Substitutions in a minibinder against RlpA

The target was the endolytic peptidoglycan transglycosylase RlpA from Betaproteobacteria, possibly one domain of it: MSWRAALLAAALVAACGSAPQKGGYYKDDGPQANPPGNLSSIPDAAPRSEALHRYANRPYEVFGKKYVPLAKVQPFHQRGVASWYGKRFHGQKTASGEPYDMYAMSAAHPILPIPSYARVTHVKSGKQVVVRINDRGPFHANRIIDLSYAAANRLGLIGSGSGDVEVDAIVPGARAGL

The starting design was a three-helix minibinder of 68 residues: SDMEEFFIFKALLAIRLVREFDFTPEQKEEIRELAMEMIEKAGGDLEKMNAYMDRIMELIKKFKEENQ

This is the structural model for those sequences.
Amino acid sequence: MSWRAALLAAALVAACGSAPQKGGYYKDDGPQANPPGNLSSIPDAAPRSEALHRYANRPYEVFGKKYVPLAKVQPFHQRGVASWYGKRFHGQKTASGEPYDMYAMSAAHPILPIPSYARVTHVKSGKQVVVRINDRGPFHANRIIDLSYAAANRLGLIGSGSGDVEVDAIVPGARAGL
Amino acid sequence: SDMEEFFIFKALLAIRLVREFDFTPEQKEEIRELAMEMIEKAGGDLEKMNAYMDRIMELIKKFKEENQ
């Protein structure tokens, strides 16, 4: 048996045996006690052409709903509610197998290619951030994207826990600094 | 292999779902017991492990529906 498969099976067991915690933004989630002092200087993700992840871009099903990720990086626009996830998830593997880094400009999306890049605009404030899509979700109804803590901070969403956003896929190499 | 990659992705999804949603302690224990059974009885056989993961995903769906 692959040691990768064995490790993930054990991680699933551990996730089910964790002490129950009820979250706030997600219950018992939030910033670390001593966040770095340079949060405002964290740069946007830098779009580039990357090979698509082999298994994270295949069709999948959650709660009886089928998701079909986009077959390639292409123009895409979506409006809806963003949420964010913080320290409770920090260091845990995303759906692509990368560790979630709450201080990187990243996000989870149900169907955007992994990896790919999107500009997220907070509708009320006009604030924007470019994020790297490296995870799947959210799977809550009426949520279209889960932002990293750093990305949510850039958009001013930490206090509210959520906000109305527009998500626009970025196609690297069009006019960006290739 | 393709079978290993299917298992890995489904396991990562299951872990995220258990972390993202508020399942009861009893529901989590049922999921945990099925995952333990998978390790005990299917360890070393990716086809059987994938069949167990499909059962785990169905159990998670059942509990999500019960909690609605």

All structures and binding effects described here came from computation, not from experiment.

The binder's first helix ran through the site. Its Phe9, Leu13 and Leu17 met a patch including target Tyr60, Phe63 and Phe139, and its Arg16 paired with target Asp135 and Asp146. The binder's second helix lay against the target's hydrophobic N-terminal helix, while its third reached target Phe63. Each candidate was compared with its parent, the best design up to that point.

Lys64His was predicted to be advantageous and was carried forward. Near the end of the binder's third helix, both lysine and histidine rested against target Phe63. A ring may suit this aromatic neighbor better than a flexible, charged chain does.

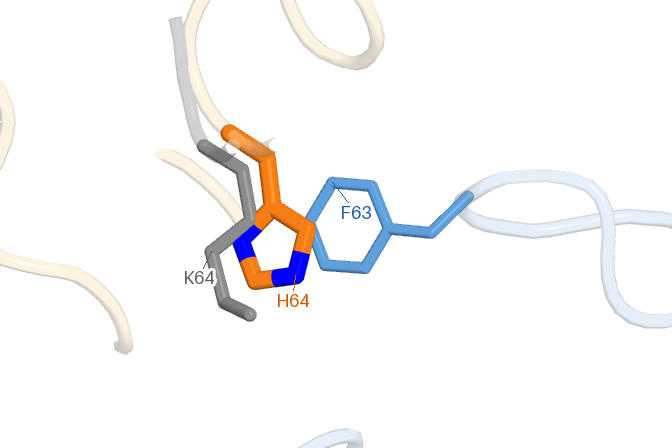
Lys64His beside target Phe63, with the old side chain gray, the new one orange and the target blue. In every panel, a dashed line is a polar contact in that particular model; the text follows the consensus of the predictions, so the two can differ.

Met36Glu was predicted to be tolerated, without a gain, so the parent stayed. This second-helix position touched target Val13 with either side chain, suggesting that glutamate's methylene groups could stand in for methionine.

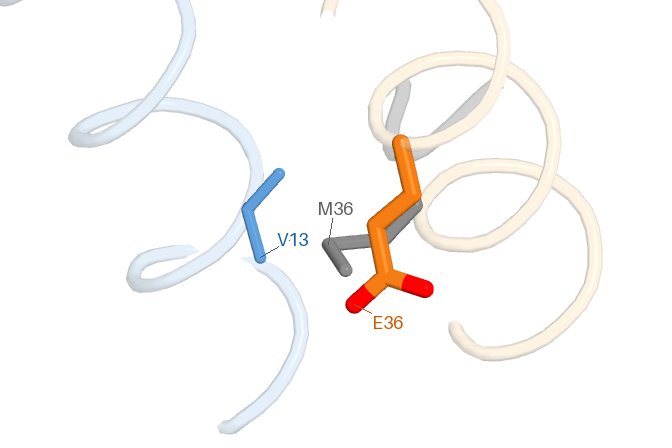
Met36Glu beside target Val13.

Lys28Ile/His64Leu was expected to be a much weaker binder and was dropped. Binder position 28, in the second helix, still met target Cys16, and position 64 still met target Phe63, although salt bridges shifted near the binder's N-terminus. The contacts did not explain so large a loss or show which substitution caused it.

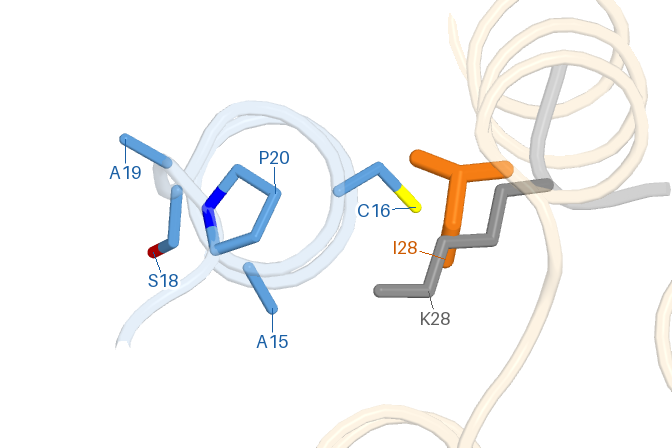
Lys28Ile with target Ala15, Cys16 and Pro20.

Glu5Trp/Leu46Trp was computed to be neutral and was not kept. In the first helix, binder Trp5 retained contact with target Tyr55 but gave up the salt bridge to target Arg4. In the third, position 46 exchanged target Met1 for Ala5. Together, the two large rings brought no net benefit.

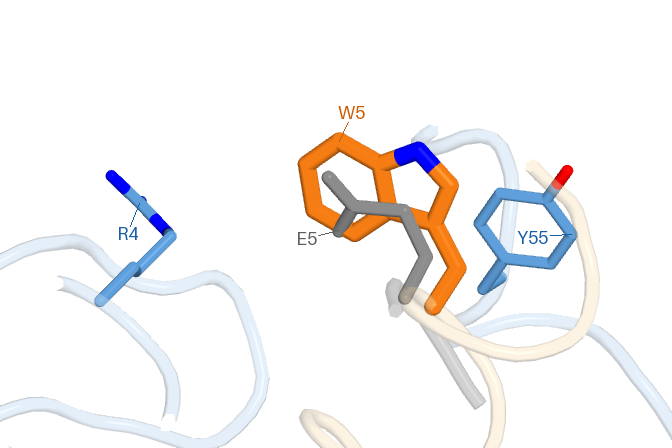
Glu5Trp with target Arg4 and Tyr55.

Leu46Tyr was predicted to bind about as tightly as the parent, which remained in place. Where leucine had touched target Met1, tyrosine lay against target Ala5 and made hydrogen bonds to target Ser2, including its backbone. Binder Met38 meanwhile lost contact with target Ala9. New hydrogen bonds often add little because they replace bonds to water.

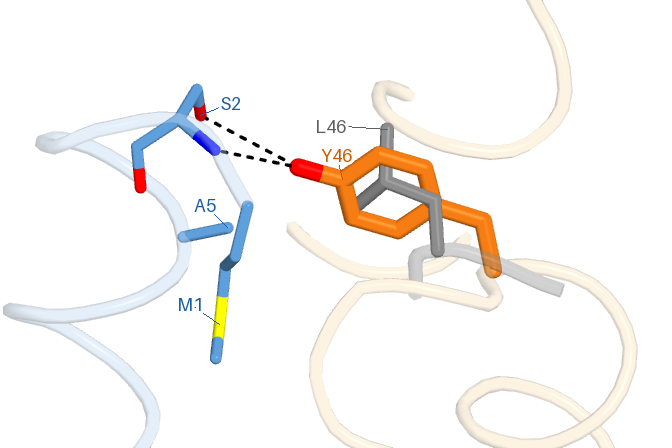
Leu46Tyr with target Met1, Ser2 and Ala5.

Glu5Asp/Met36Glu was a better predicted binder and became the parent. The shorter acid at position 5 traded its salt bridge with target Arg4 for bridges to target Arg54 and Arg58. Binder Asp2 also paired with that Arg58, and binder Ile8 and Phe9 gained contact with target Tyr55 as binder Asp2 and Phe6 lost it. Position 36 stayed on target Val13. Since Met36Glu alone had been neutral, the gain probably came from aspartate fitting this basic patch better.

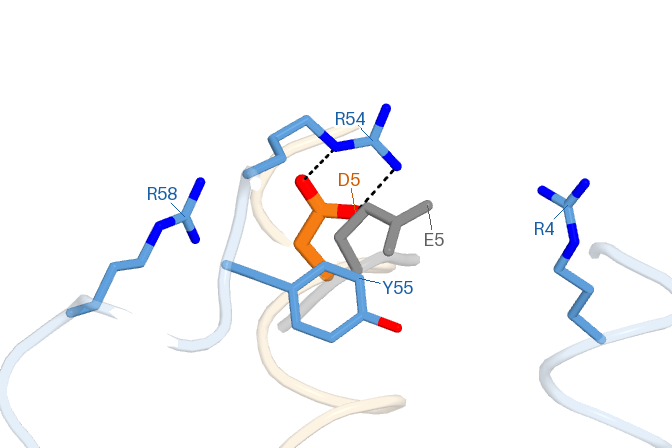
Glu5Asp with target Arg4, Arg54, Tyr55 and Arg58.

Asp22Pro was predicted to be tolerated but was not adopted. In the loop after the binder's first helix, aspartate had touched target Lys27 and paired with target Arg88, whereas proline met target Lys22. Binder Arg16 and Glu20 also shed some contacts. The loop's salt bridge therefore appeared dispensable.

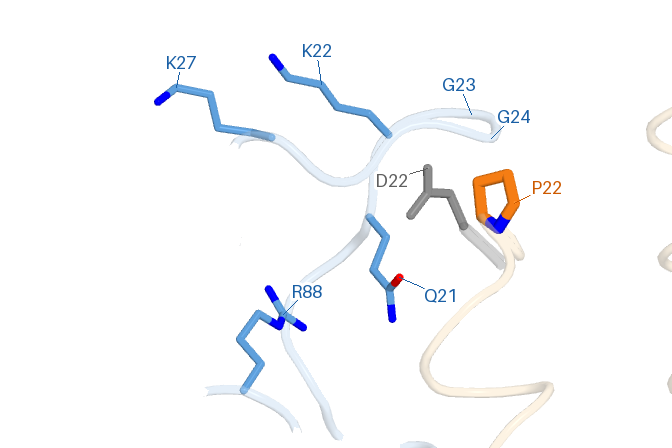
Asp22Pro with target Lys22, Lys27 and Arg88.

Asp5Val/Ile60Met was computed to be unfavorable and was discarded. Valine still touched target Tyr55 but could not pair with target Arg54 or Arg58, and binder Asp2 lost its bridge too. In the third helix, methionine only grazed target Phe63, where isoleucine had been well seated. Lost charge pairing was a plausible cause, though the two substitutions were not separated.

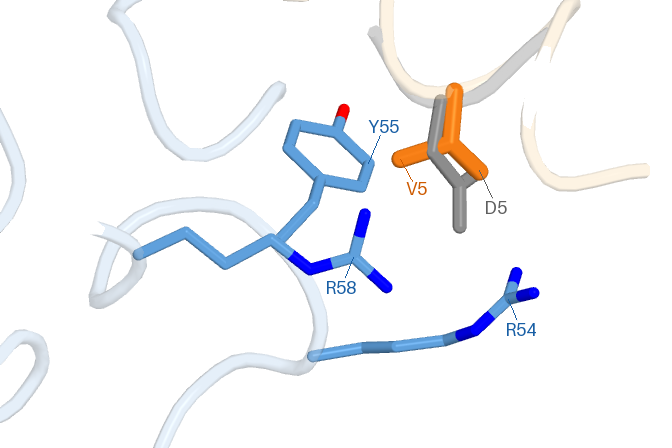
Asp5Val with target Arg54, Tyr55 and Arg58.

Leu12Asn/Asp22Trp was predicted to bind far more weakly, and the parent stood. Binder Leu12, midway along the first helix, had nestled among target Leu8, Lys93, Thr94 and Ala95; asparagine reached only Leu8. Tryptophan left target Lys27 and Arg88 for Lys22 and Gly23. Because binder Asp22 had already been replaced without cost, suspicion fell on the polar asparagine, but the tryptophan's bulk could also have mattered.

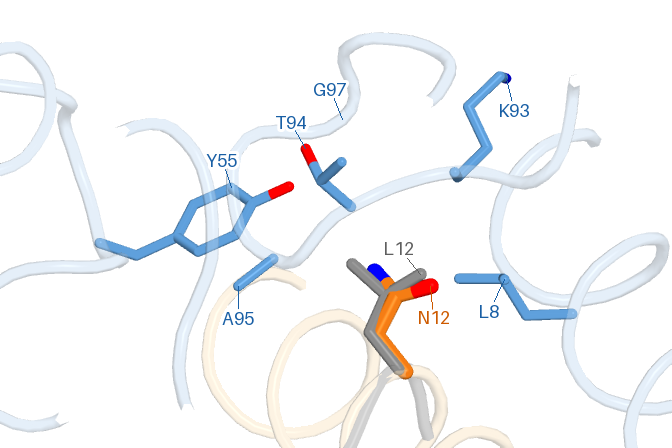
Leu12Asn with target Leu8, Lys93, Thr94 and Ala95.

Phe6Lys/Arg19Lys was a comparable predicted binder and was not retained. Both positions lay in the first helix, where residue 6 scarcely reached target Arg58 before or after. Binder Lys19 preserved the backbone hydrogen bond to target Arg88 and the contacts with target Phe89 and Gln92. It lacked arginine's hydrogen bond to that glutamine, which seemed to matter little.

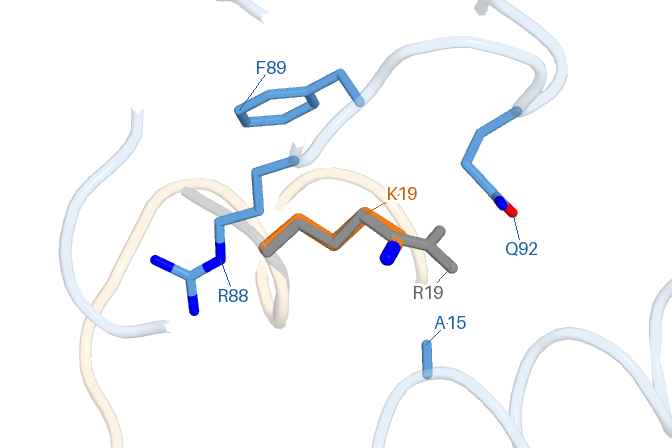
Arg19Lys with target Arg88, Phe89 and Gln92.

Glu4Tyr was computed to make little difference, leaving the parent unchanged. At the start of the first helix, both side chains touched target Ser2 and hydrogen-bonded to it, so a negative charge was apparently unnecessary here.

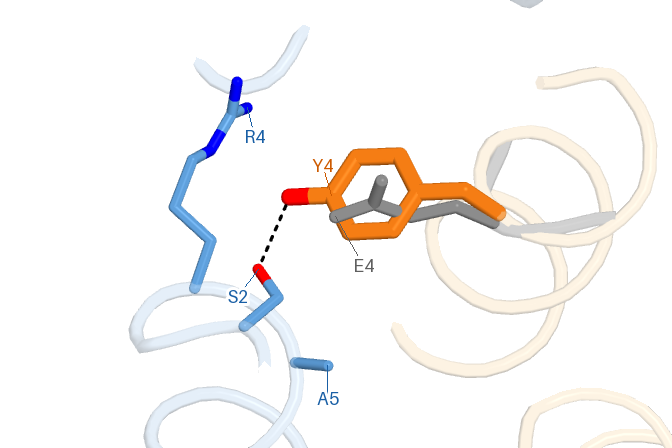
Glu4Tyr with target Ser2, Arg4 and Ala5.

Phe6Lys alone was predicted to be tolerated and was not taken forward. Neither side chain did more than brush target Arg58, which may explain why a positive charge near that arginine carried no evident penalty.

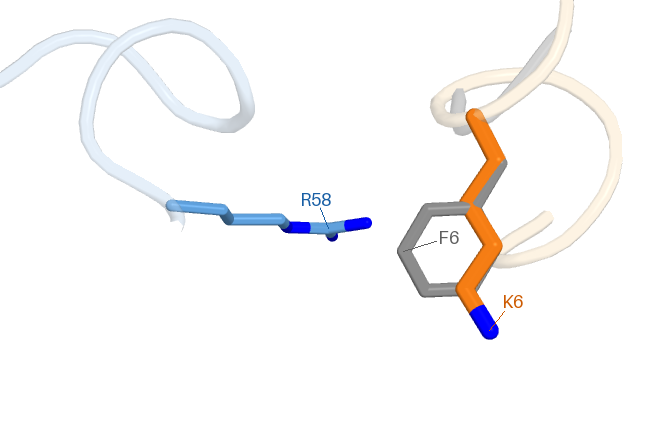
Phe6Lys beside target Arg58.

Ile15Ala was expected to bind about as well as the parent and did not replace it. From the first helix, isoleucine had touched target Ala11 and Leu12, while alanine reached only the latter. Elsewhere, binder Leu13 gained target Val62, and binder Arg16 and Met38 each lost some packing. Isoleucine's branched bulk seemed to contribute little.

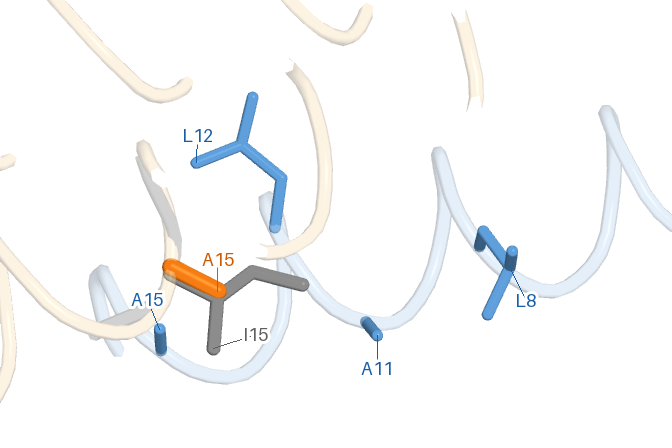
Ile15Ala with target Leu8, Ala11, Leu12 and Ala15.

Phe9Ser/Lys61His was predicted to be severely damaging and was set aside. The ring of binder Phe9 had sat among target Tyr55, Ala56, Tyr60, Ala95 and Arg136. Serine offered only a hydrogen bond to the backbone of that Tyr55, and binder Arg16 lost its hold on target Arg136. Position 61, in the third helix, stayed against target Phe63. The emptied pocket was the likelier cause, although neither substitution was tested alone.

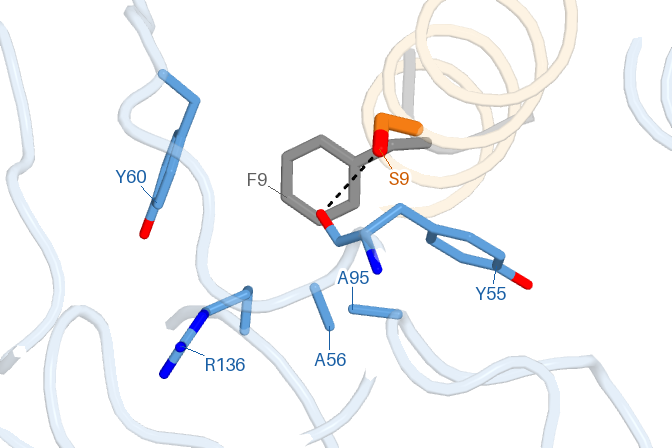
Phe9Ser with target Tyr55, Ala56, Tyr60, Ala95 and Arg136.

Ile15Leu/Ile60Leu was predicted to bind more tightly, and both substitutions passed into the parent. Binder Leu15 met target Ala11 and Leu12 just as isoleucine had, while binder Leu60 largely withdrew from target Phe63. These contacts did not account for the gain. Leucine generally suits a helix better than beta-branched isoleucine, which might have helped at either position.

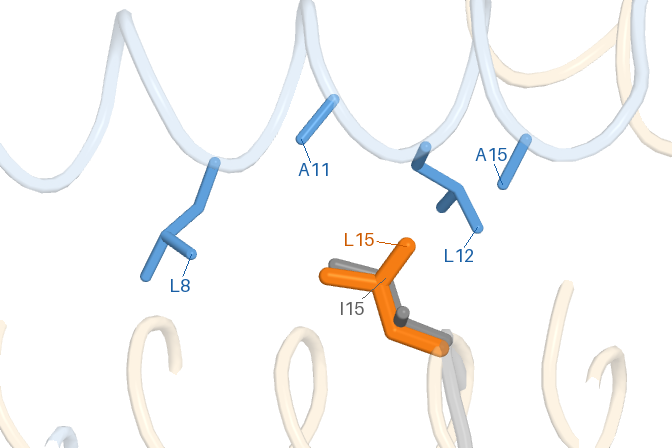
Ile15Leu with target Leu8, Ala11, Leu12 and Ala15.

Phe9Arg/Arg32Phe was a poorer predicted binder and was dropped. Binder Arg9 touched target Tyr55 and hydrogen-bonded to the backbone of target Pro59, but abandoned the rest of the phenylalanine's pocket. In the second helix, position 32 kept target Val13, Cys16 and Gly17. As with serine, a hydrogen bond seemed a poor exchange for aromatic packing, though a cost from Arg32Phe could not be excluded.

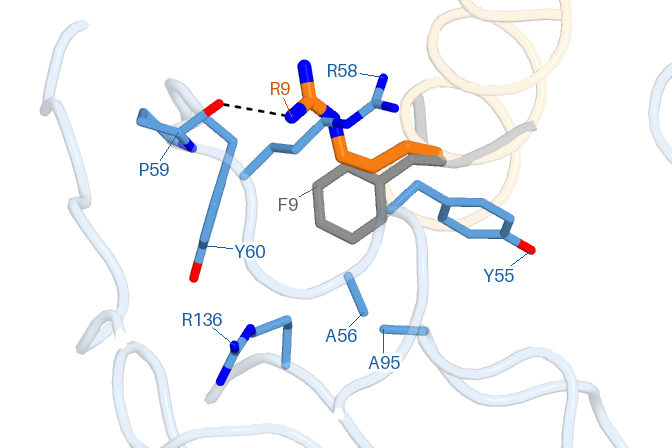
Phe9Arg with target Tyr55, Pro59, Tyr60 and Arg136.

Glu20Pro was computed to be strongly unfavorable and was not kept. At the end of the first helix, glutamate had lain against target Pro138, Phe139 and His140 and hydrogen-bonded to the backbone of the latter two, despite the nearby like charge of target Asp146. Proline made no lasting contact, and binder Arg16 and Arg19 lost interactions as well. It probably both removed an anchor and distorted the helix end.

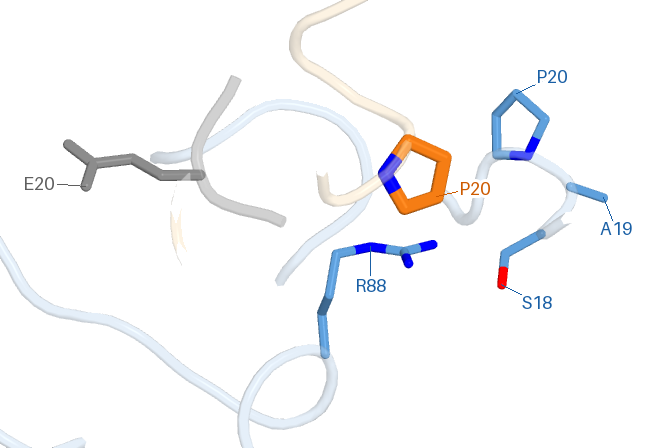
Glu20Pro, with the old binder overlaid on the new pose, near target Ser18, Ala19, Pro20 and Arg88.

The best design carried Glu5Asp/Ile15Leu/Met36Glu/Ile60Leu/Lys64His. It was expected to be a much stronger binder than the starting design, and its interface was modelled with confidence.

Its sequence was: SDMEDFFIFKALLALRLVREFDFTPEQKEEIRELAEEMIEKAGGDLEKMNAYMDRIMELLKKFHEENQ

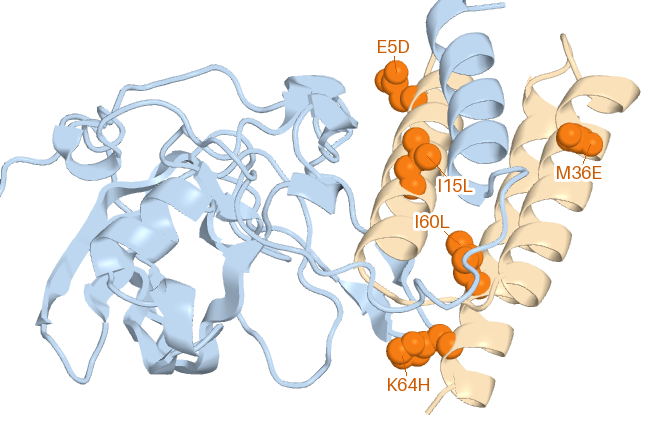
The final complex, with the target pale blue, the binder pale orange and the substituted side chains as orange spheres.

Overall, the predictions favored a binder anchored by its first helix, with an aromatic Phe9 in the pocket beside target Tyr60, a hydrophobic Leu12 against target Leu8 and Ala95, and Glu20 bonded to the target backbone at Phe139 and His140. Of these, only position 20 was tested alone. Binder Arg16 paired with target Asp135 and Asp146 but was never varied, so its importance was inferred from structure.

Around that core, the predictions favored a short acid at binder position 5 facing the target's arginines, histidine at 64 against target Phe63, and leucines at 15 and 60 taken together. Binder positions 4, 6, 19, 22, 36 and 46 each accepted at least one substitution with little effect. The changes to avoid were proline at 20, the Lys28Ile/His64Leu pair and, less certainly, polar residues at 9 or 12 and removal of the aspartate at 5.